# Side-chain swaps in a minibinder against a ComN-like regulator

The target is the ComN-like post-transcriptional regulator of Lottiidibacillus patelloidae: MIKGGYMLEQNMAVWKERALPVITSKLEELHMLGYERATVDEIWKVVLKKRKKKTEEPLMHDLINDILRVTPTDYMNWLTTEAITNDDWMSTFEDFKKEN

The starting design is a 94-residue minibinder: MSLKEKIKRRKKKMILVALLIILEEAIEIYKQEGKAEPIDVDAILDEVAKLADDDDDEVIKEIKKLIKEIPKAKSLEELEKAYKKAKKLKKELD

In silico complex, binder last:
């Protein structure tokens, strides 16, 4: 690893746990905006998806910033992508449309 | 305590946890490299702005000072001072 405190793949679970208060705060924000089915794991997956475009190893402040910058649009885009890549995407998509 | 006050308290605590994590990393990097890395706190500043309607809230005042100080820290001493302040503020909310 290049810098102290930097993350390895085996450290991702540790980073998720350390950042859990931040992820939970974002989750509460989404719930208050009407996205009541959002979960901690889903927010974390949104963060990981946004990180796939970046080739640099993250620092914790990068992950914190990414979590805080998750928007309802980011979450919705992730849900849509997940539905398309699933064999049962039509059922998921129809349920989501009914809630919105 | 009202629901609004509980949410506000949890957000203040979350902000301090985020600052502690960032400062712990910055301190470790400084010890290894002998220089401070740039620290981006813009997302945290945005979260504080959502809370910043209360100039009488001493915790929020101190959080605002920390957010201004952290990117300007040029030494290990300045980073450790910011860390101790954030830790003390978090303890007061616990």
């Amino acid at each position: 690893m290049i810098k102290g405190g930097y993350m390895l793949e085996q450290n991702m679970a540790v980073w998720k746990e350390r950042a859990l208060p931040v992820i939970t705060s974002k989750l509460e924000e989404l719930h208050m905006l009407g996205y009541e089915r959002a979960t901690v794991d889903e927010i974390w997956k949104v963060v990981l998806k946004k990180r796939k475009k970046k080739t640099e190893e993250p620092l914790m402040h990068d992950l914190i910033n990414d979590i805080l910058r998750v928007t309802p649009t980011d979450y919705m885009n992730w849900l849509t992508t997940e539905a398309i890549t699933n064999d049962d995407w039509m059922s998921t998509f129809e349920d989501f449309k009914k809630e919105n | 305590m009202s629901l609004k006050e509980k949410i506000k308290r949890r957000k203040k605590k979350m902000i301090l946890v985020a600052l502690l994590i960032i400062l712990e990393e910055a301190i470790e990097i400084y010890k290894q490299e002998g220089k401070a890395e740039p620290i981006d706190v813009d997302a945290i500043l945005d979260e504080v702005a959502k809370l910043a309607d209360d100039d009488d809230d001493e915790v929020i005042k101190e959080i605002k000072k920390l957010i201004k100080e952290i990117p300007k820290a040029k030494s290990l001493e300045e980073l450790e001072k910011a860390y101790k302040k954030a830790k003390k503020l978090k303890k007061e909310l616990d």

The site is mostly helical. Target residues P21, V22, M60, I64 and L68 form a nonpolar surface, with R18 toward one end and E28, E29 and M32 toward the other. The binder lays its first helix along this surface, while a loop and its second helix meet the target around N65. All structures and binding outcomes here are computed predictions, not measurements.

Each mutant is compared with the working design, initially the starting sequence. Swaps always refer to the binder.

## M14Q

M14Q is predicted to be neutral for binding. In the first helix, M14 rests against target V22, S25 and L68. Glutamine gives up V22 but hydrogen bonds to target S25 and E29, while the pose shifts and binder E24 loses its salt bridge to target R18. Gains and losses may cancel, and the swap is not kept.

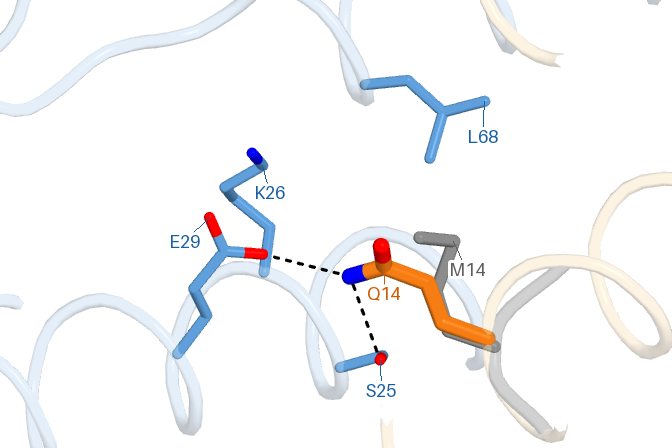
M14Q beside target S25, E29 and L68, with the old binder overlaid on the new pose, the old side chain gray, the new orange and target residues blue. Dashes in these pictures mark polar contacts in a single prediction; the text follows the consensus of the predictions, so the two can differ.

## I29A + E37K

I29A + E37K likely makes a looser binder. Alanine no longer reaches target L59 from the first helix, and the pose shifts. Loop position 37 has no lasting contact before or after. Lost nonpolar packing is a plausible cause, but the charge reversal cannot be excluded.

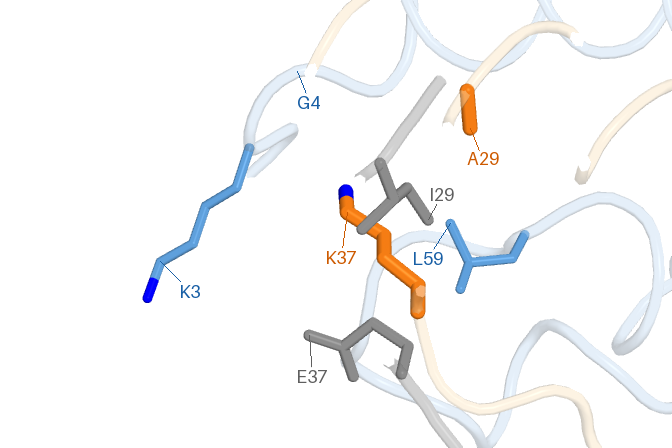
I29A + E37K with target K3, G4 and L59.

## R10F + I29V

Predicted binding strength for R10F + I29V is lower than for the working design. In the first helix, phenylalanine trades a salt bridge with target E28 for contact with target S25 and E28, and the pose moves. Valine, like alanine, falls short of target L59, which suggests that the length of binder I29 matters, although neither mutant isolates it.

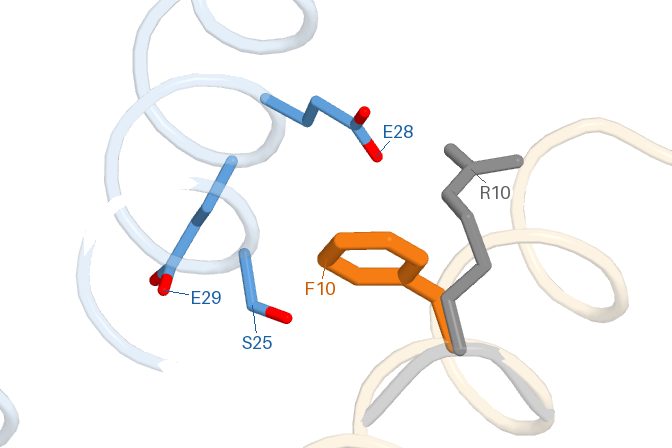
R10F near target S25, E28 and E29, with the old binder overlaid on the new pose.

## E28G + D40G

With E28G + D40G, the modelled association deteriorates. Binder position 28 has no stable partner either way, and loop position 40 keeps its backbone hydrogen bond to target N65 while adding one to target H61. These local contacts do not explain the decline. Glycine's flexibility may destabilize the helix or loop.

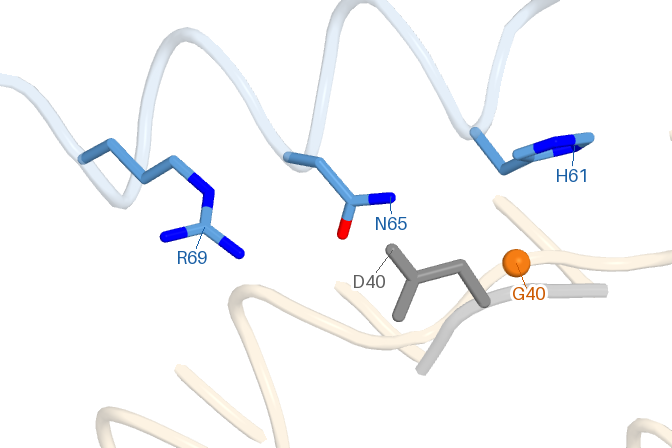
D40G with target H61, N65 and R69.

## D42E

When D42E is introduced, predicted binding is essentially unchanged. In the second helix, aspartate only grazes target R69, and glutamate grazes target N65 and R69. A longer side chain of the same charge apparently matters little at this rim.

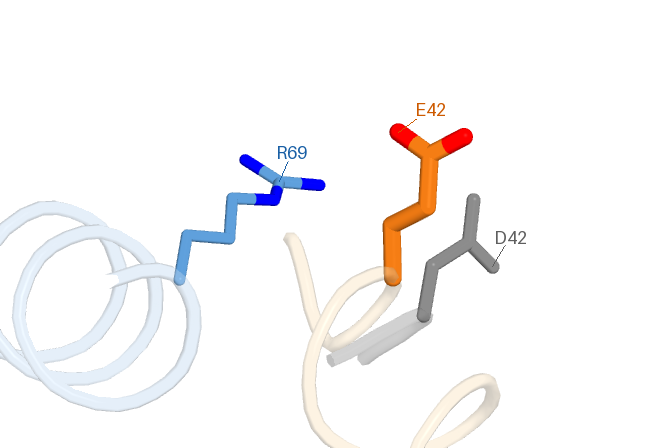
D42E beside target R69.

## R10W + K11A

R10W + K11A is predicted to be strongly detrimental. Tryptophan spreads over target S25, E28, E29 and M32, replacing the salt bridge to E28 with a hydrogen bond. Alanine loses the lysine's faint contact with target S25 and E29. Removing two positive charges beside an acidic patch may outweigh the added packing, or the ring may be too bulky.

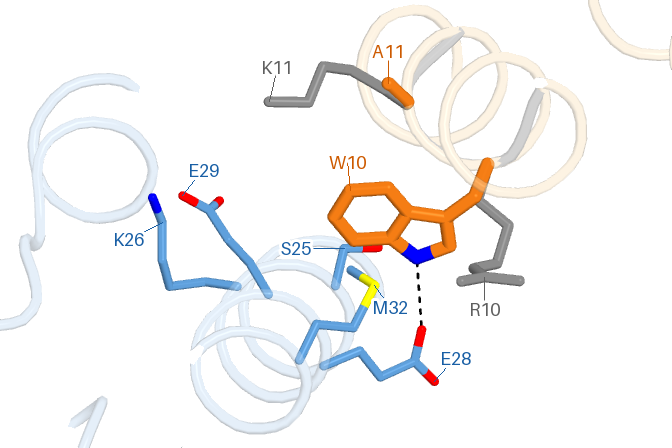
R10W + K11A near target S25, E28, E29 and M32, with the old binder overlaid on the new pose.

## E25A

E25A likely makes a tighter binder. In the first helix, glutamate lies against target L59 and M60 and hydrogen bonds to the M60 backbone, whereas alanine simply touches M60. Elsewhere, binder E28 gains a salt bridge to target R18, binder I21 meets target P21 and binder D40 meets target H61, although binder R10 loses its salt bridge.

Alanine favors helices and may spare the cost of partly burying a charge against nonpolar side chains. This mutant becomes the working design.

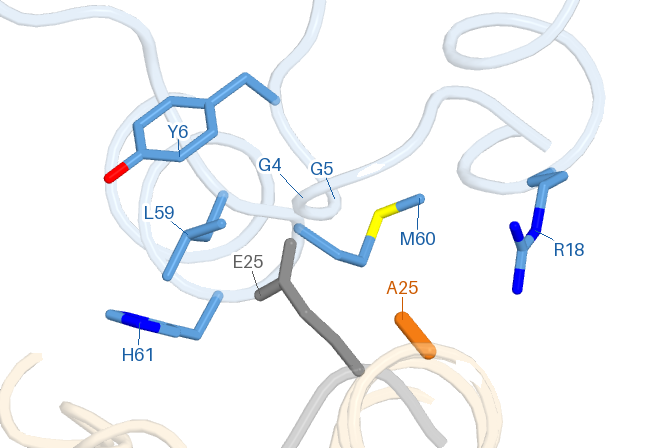
E25A with target R18, L59, M60 and H61.

## I21W

Computed binding strength for I21W is far lower than for the working design. Isoleucine sits among target P21, M60 and I64, while tryptophan loses I64 and reaches target R18 instead. The large ring probably cannot settle into a space suited to a branched aliphatic side chain.

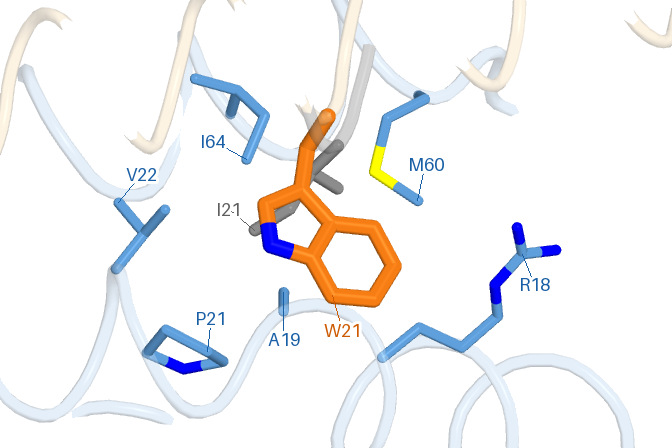
I21W among target R18, P21, M60 and I64.

## I21N + I22P

With I21N + I22P, the predicted association deteriorates sharply. Together the isoleucines cover target P21, M60, H61 and I64, but the mutant cannot be placed reliably, so its contacts are unknown. Asparagine brings a polar group to a greasy surface, and proline tends to break helices. Either could be responsible.

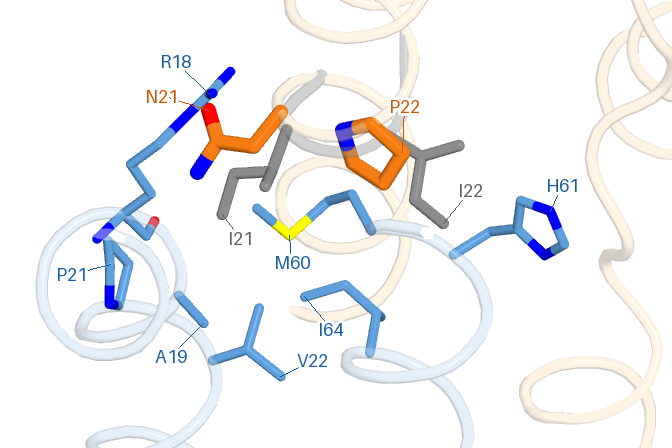
I21N + I22P overlaid on the earlier pose, near target P21, M60, H61 and I64.

## Q32W

Introducing Q32W leaves predicted binding about the same. Late in the first helix, glutamine has no lasting partner. Tryptophan leans on target K3, and binder R10 regains its salt bridge to target E28, but these additions appear to be worth little. The swap is not kept.

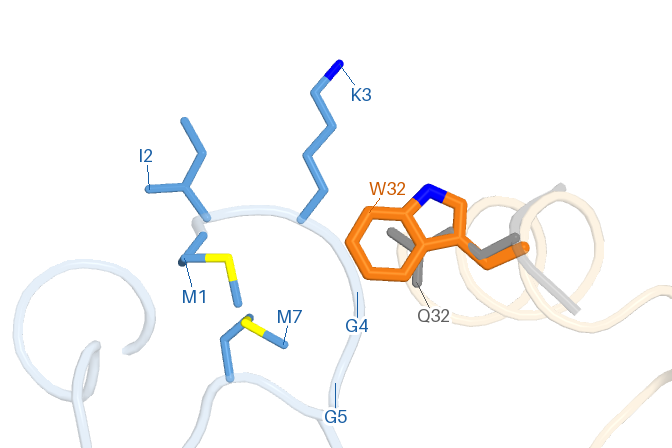
Q32W near target M1, I2, K3 and G4.

## A18Y

A18Y is predicted to be severely detrimental to binding. Alanine, midway along the first helix, lightly brushes target V22 and I64, and with tyrosine no dependable complex emerges. A light contact need not mean spare room: the helices probably approach too closely here to admit a ring.

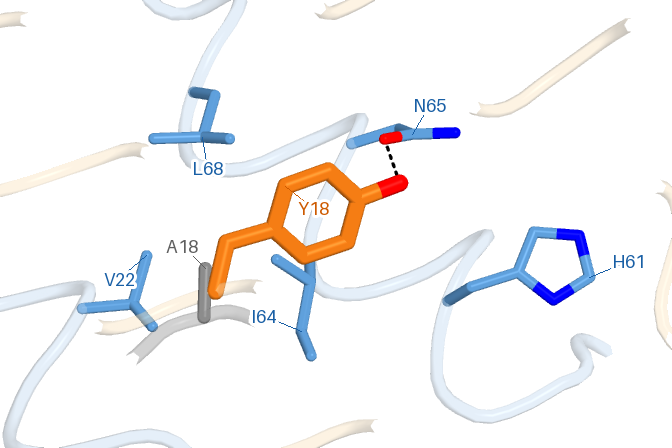
A18Y with target V22, I64 and L68.

## A43M

A43M likely loosens binding. From the second helix, both side chains lie against target N65, L68 and R69, so the contacts alone do not explain the result. Methionine may crowd a spot that alanine already fills.

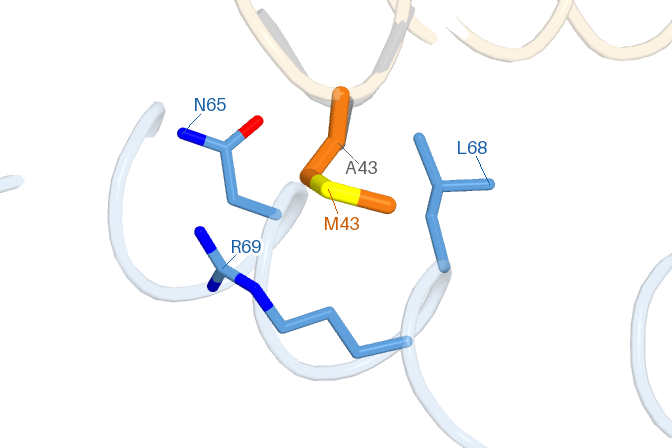
A43M against target N65, L68 and R69.

## Q32K

Expected binding strength for Q32K is level with the working design. Neither glutamine nor lysine holds a target contact. Together with the tryptophan mutant, this suggests a tolerant position outside the main interface.

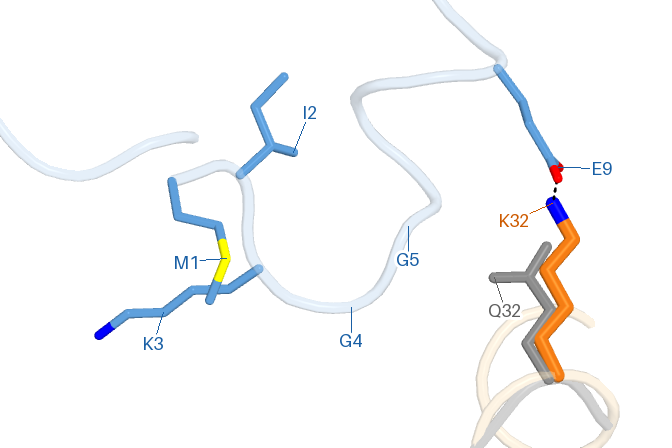
Q32K near target K3, G4 and E9.

## D42E on the E25A background

With D42E, now alongside E25A, the modelled association holds. Either acid merely skims target N65 and R69, consistent with the earlier result. The working design retains aspartate.

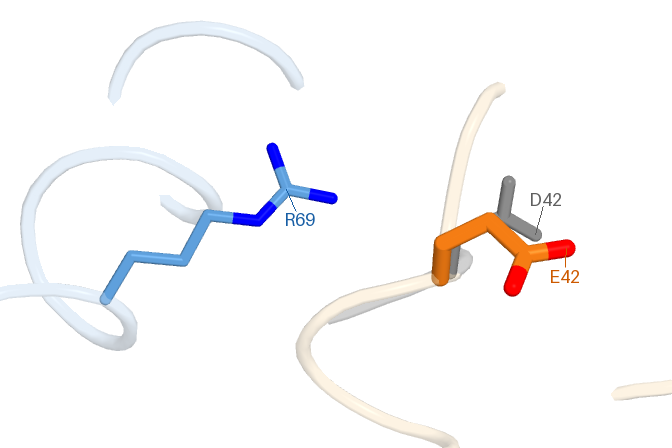
D42E next to target R69.

## E28W + V41T

When E28W + V41T is introduced, predicted binding weakens. Tryptophan exchanges the salt bridge with target R18 for contact with target K3 and G4. In the loop, threonine loses valine's slight touch on target N65, and binder D40 parts from target H61. The lost charge pair may matter, but so may the altered loop.

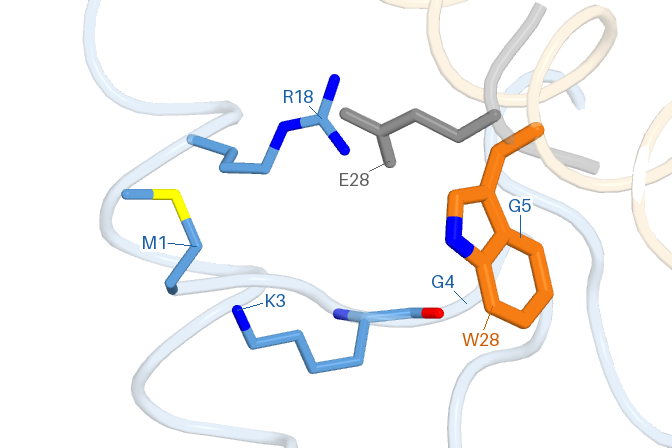
E28W with target K3, G4 and R18.

## R10V + M14Q

R10V + M14Q is predicted to be beneficial for binding. In the working design, R10 only brushes target E28 and M32, whereas valine nestles against both and against target E29. Glutamine keeps methionine's contacts with target S25 and L68, adds target K26, and hydrogen bonds to target E29 and the S25 backbone. Binder E47 also loses its unfavorable proximity to target E29, although binder K11 now nears the like-charged target K26.

A compact nonpolar residue beside a hydrogen-bonding one plausibly suits this mixed surface. M14Q alone is neutral on the starting background and R10V is never tested alone, so neither can take sole credit. Both join the working design.

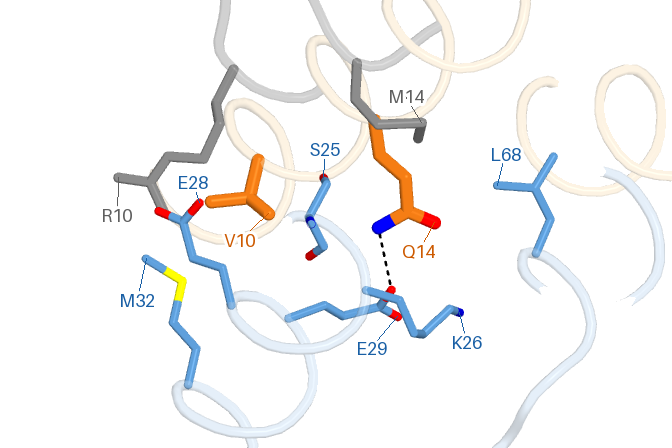
R10V + M14Q with target S25, K26, E28, E29, M32 and L68.

## V17L

V17L likely makes the binder neither tighter nor looser. Valine touches target P21 and V22 from the first helix. Leucine keeps only P21, while binder K13 gains a salt bridge to target E28. The changes may offset each other, and valine stays.

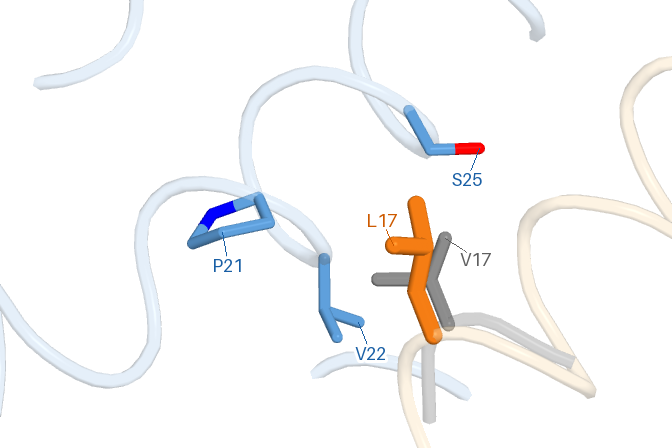
V17L with target P21, V22 and S25.

## I7L

Predicted binding strength for I7L is on a par with the working design. Early in the first helix, isoleucine contacts target M32 and L33, whereas leucine turns to target E29. This end of the interface seems to accept either shape, and the swap is not kept.

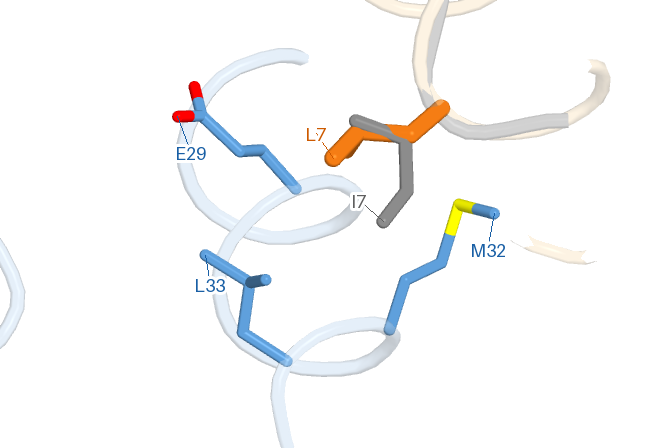
I7L with target E29, M32 and L33.

## The design with R10V + M14Q + E25A

The best design overall is predicted to bind far better than the start, with a confidently modelled interface: MSLKEKIKRVKKKQILVALLIILEAAIEIYKQEGKAEPIDVDAILDEVAKLADDDDDEVIKEIKKLIKEIPKAKSLEELEKAYKKAKKLKKELD

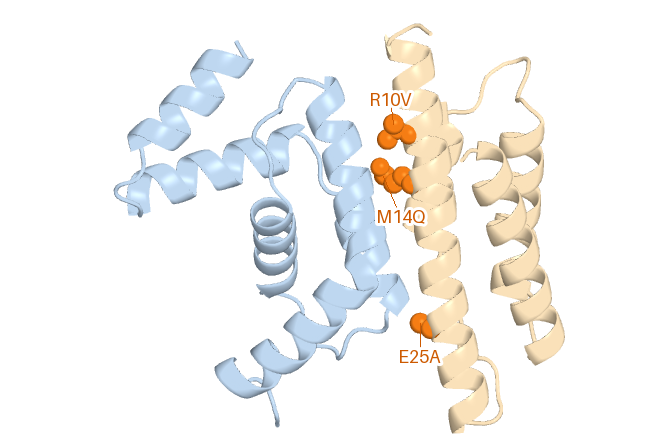
The final complex, with the target pale blue, the binder pale orange and side chains that differ from the start shown as orange spheres.

The predictions favor a binder helix with a closely fitting aliphatic face. Binder V17, I21 and I22 cover the target surface formed by P21, V22, M60, H61 and I64. Alanine is preferred at binder positions 18, 25 and 43, where the larger alternatives tried all fare worse.

Toward target M32, the favored arrangement is isoleucine or leucine at binder position 7, with V10 and Q14 together, the glutamine hydrogen bonding to target S25 and E29. Polar contacts border the nonpolar center: binder K11 pairs with target E29, binder E28 pairs with target R18, and binder D40 hydrogen bonds to target N65. Binder positions 32 and 42 appear tolerant.

The predictions argue most clearly against large rings at binder positions 18 and 21. On the less direct evidence of paired swaps, they also discourage aromatics at position 10, shortening I29, removing the charges at 11 and 28, and placing proline or glycine in the binding helix or its neighboring loop.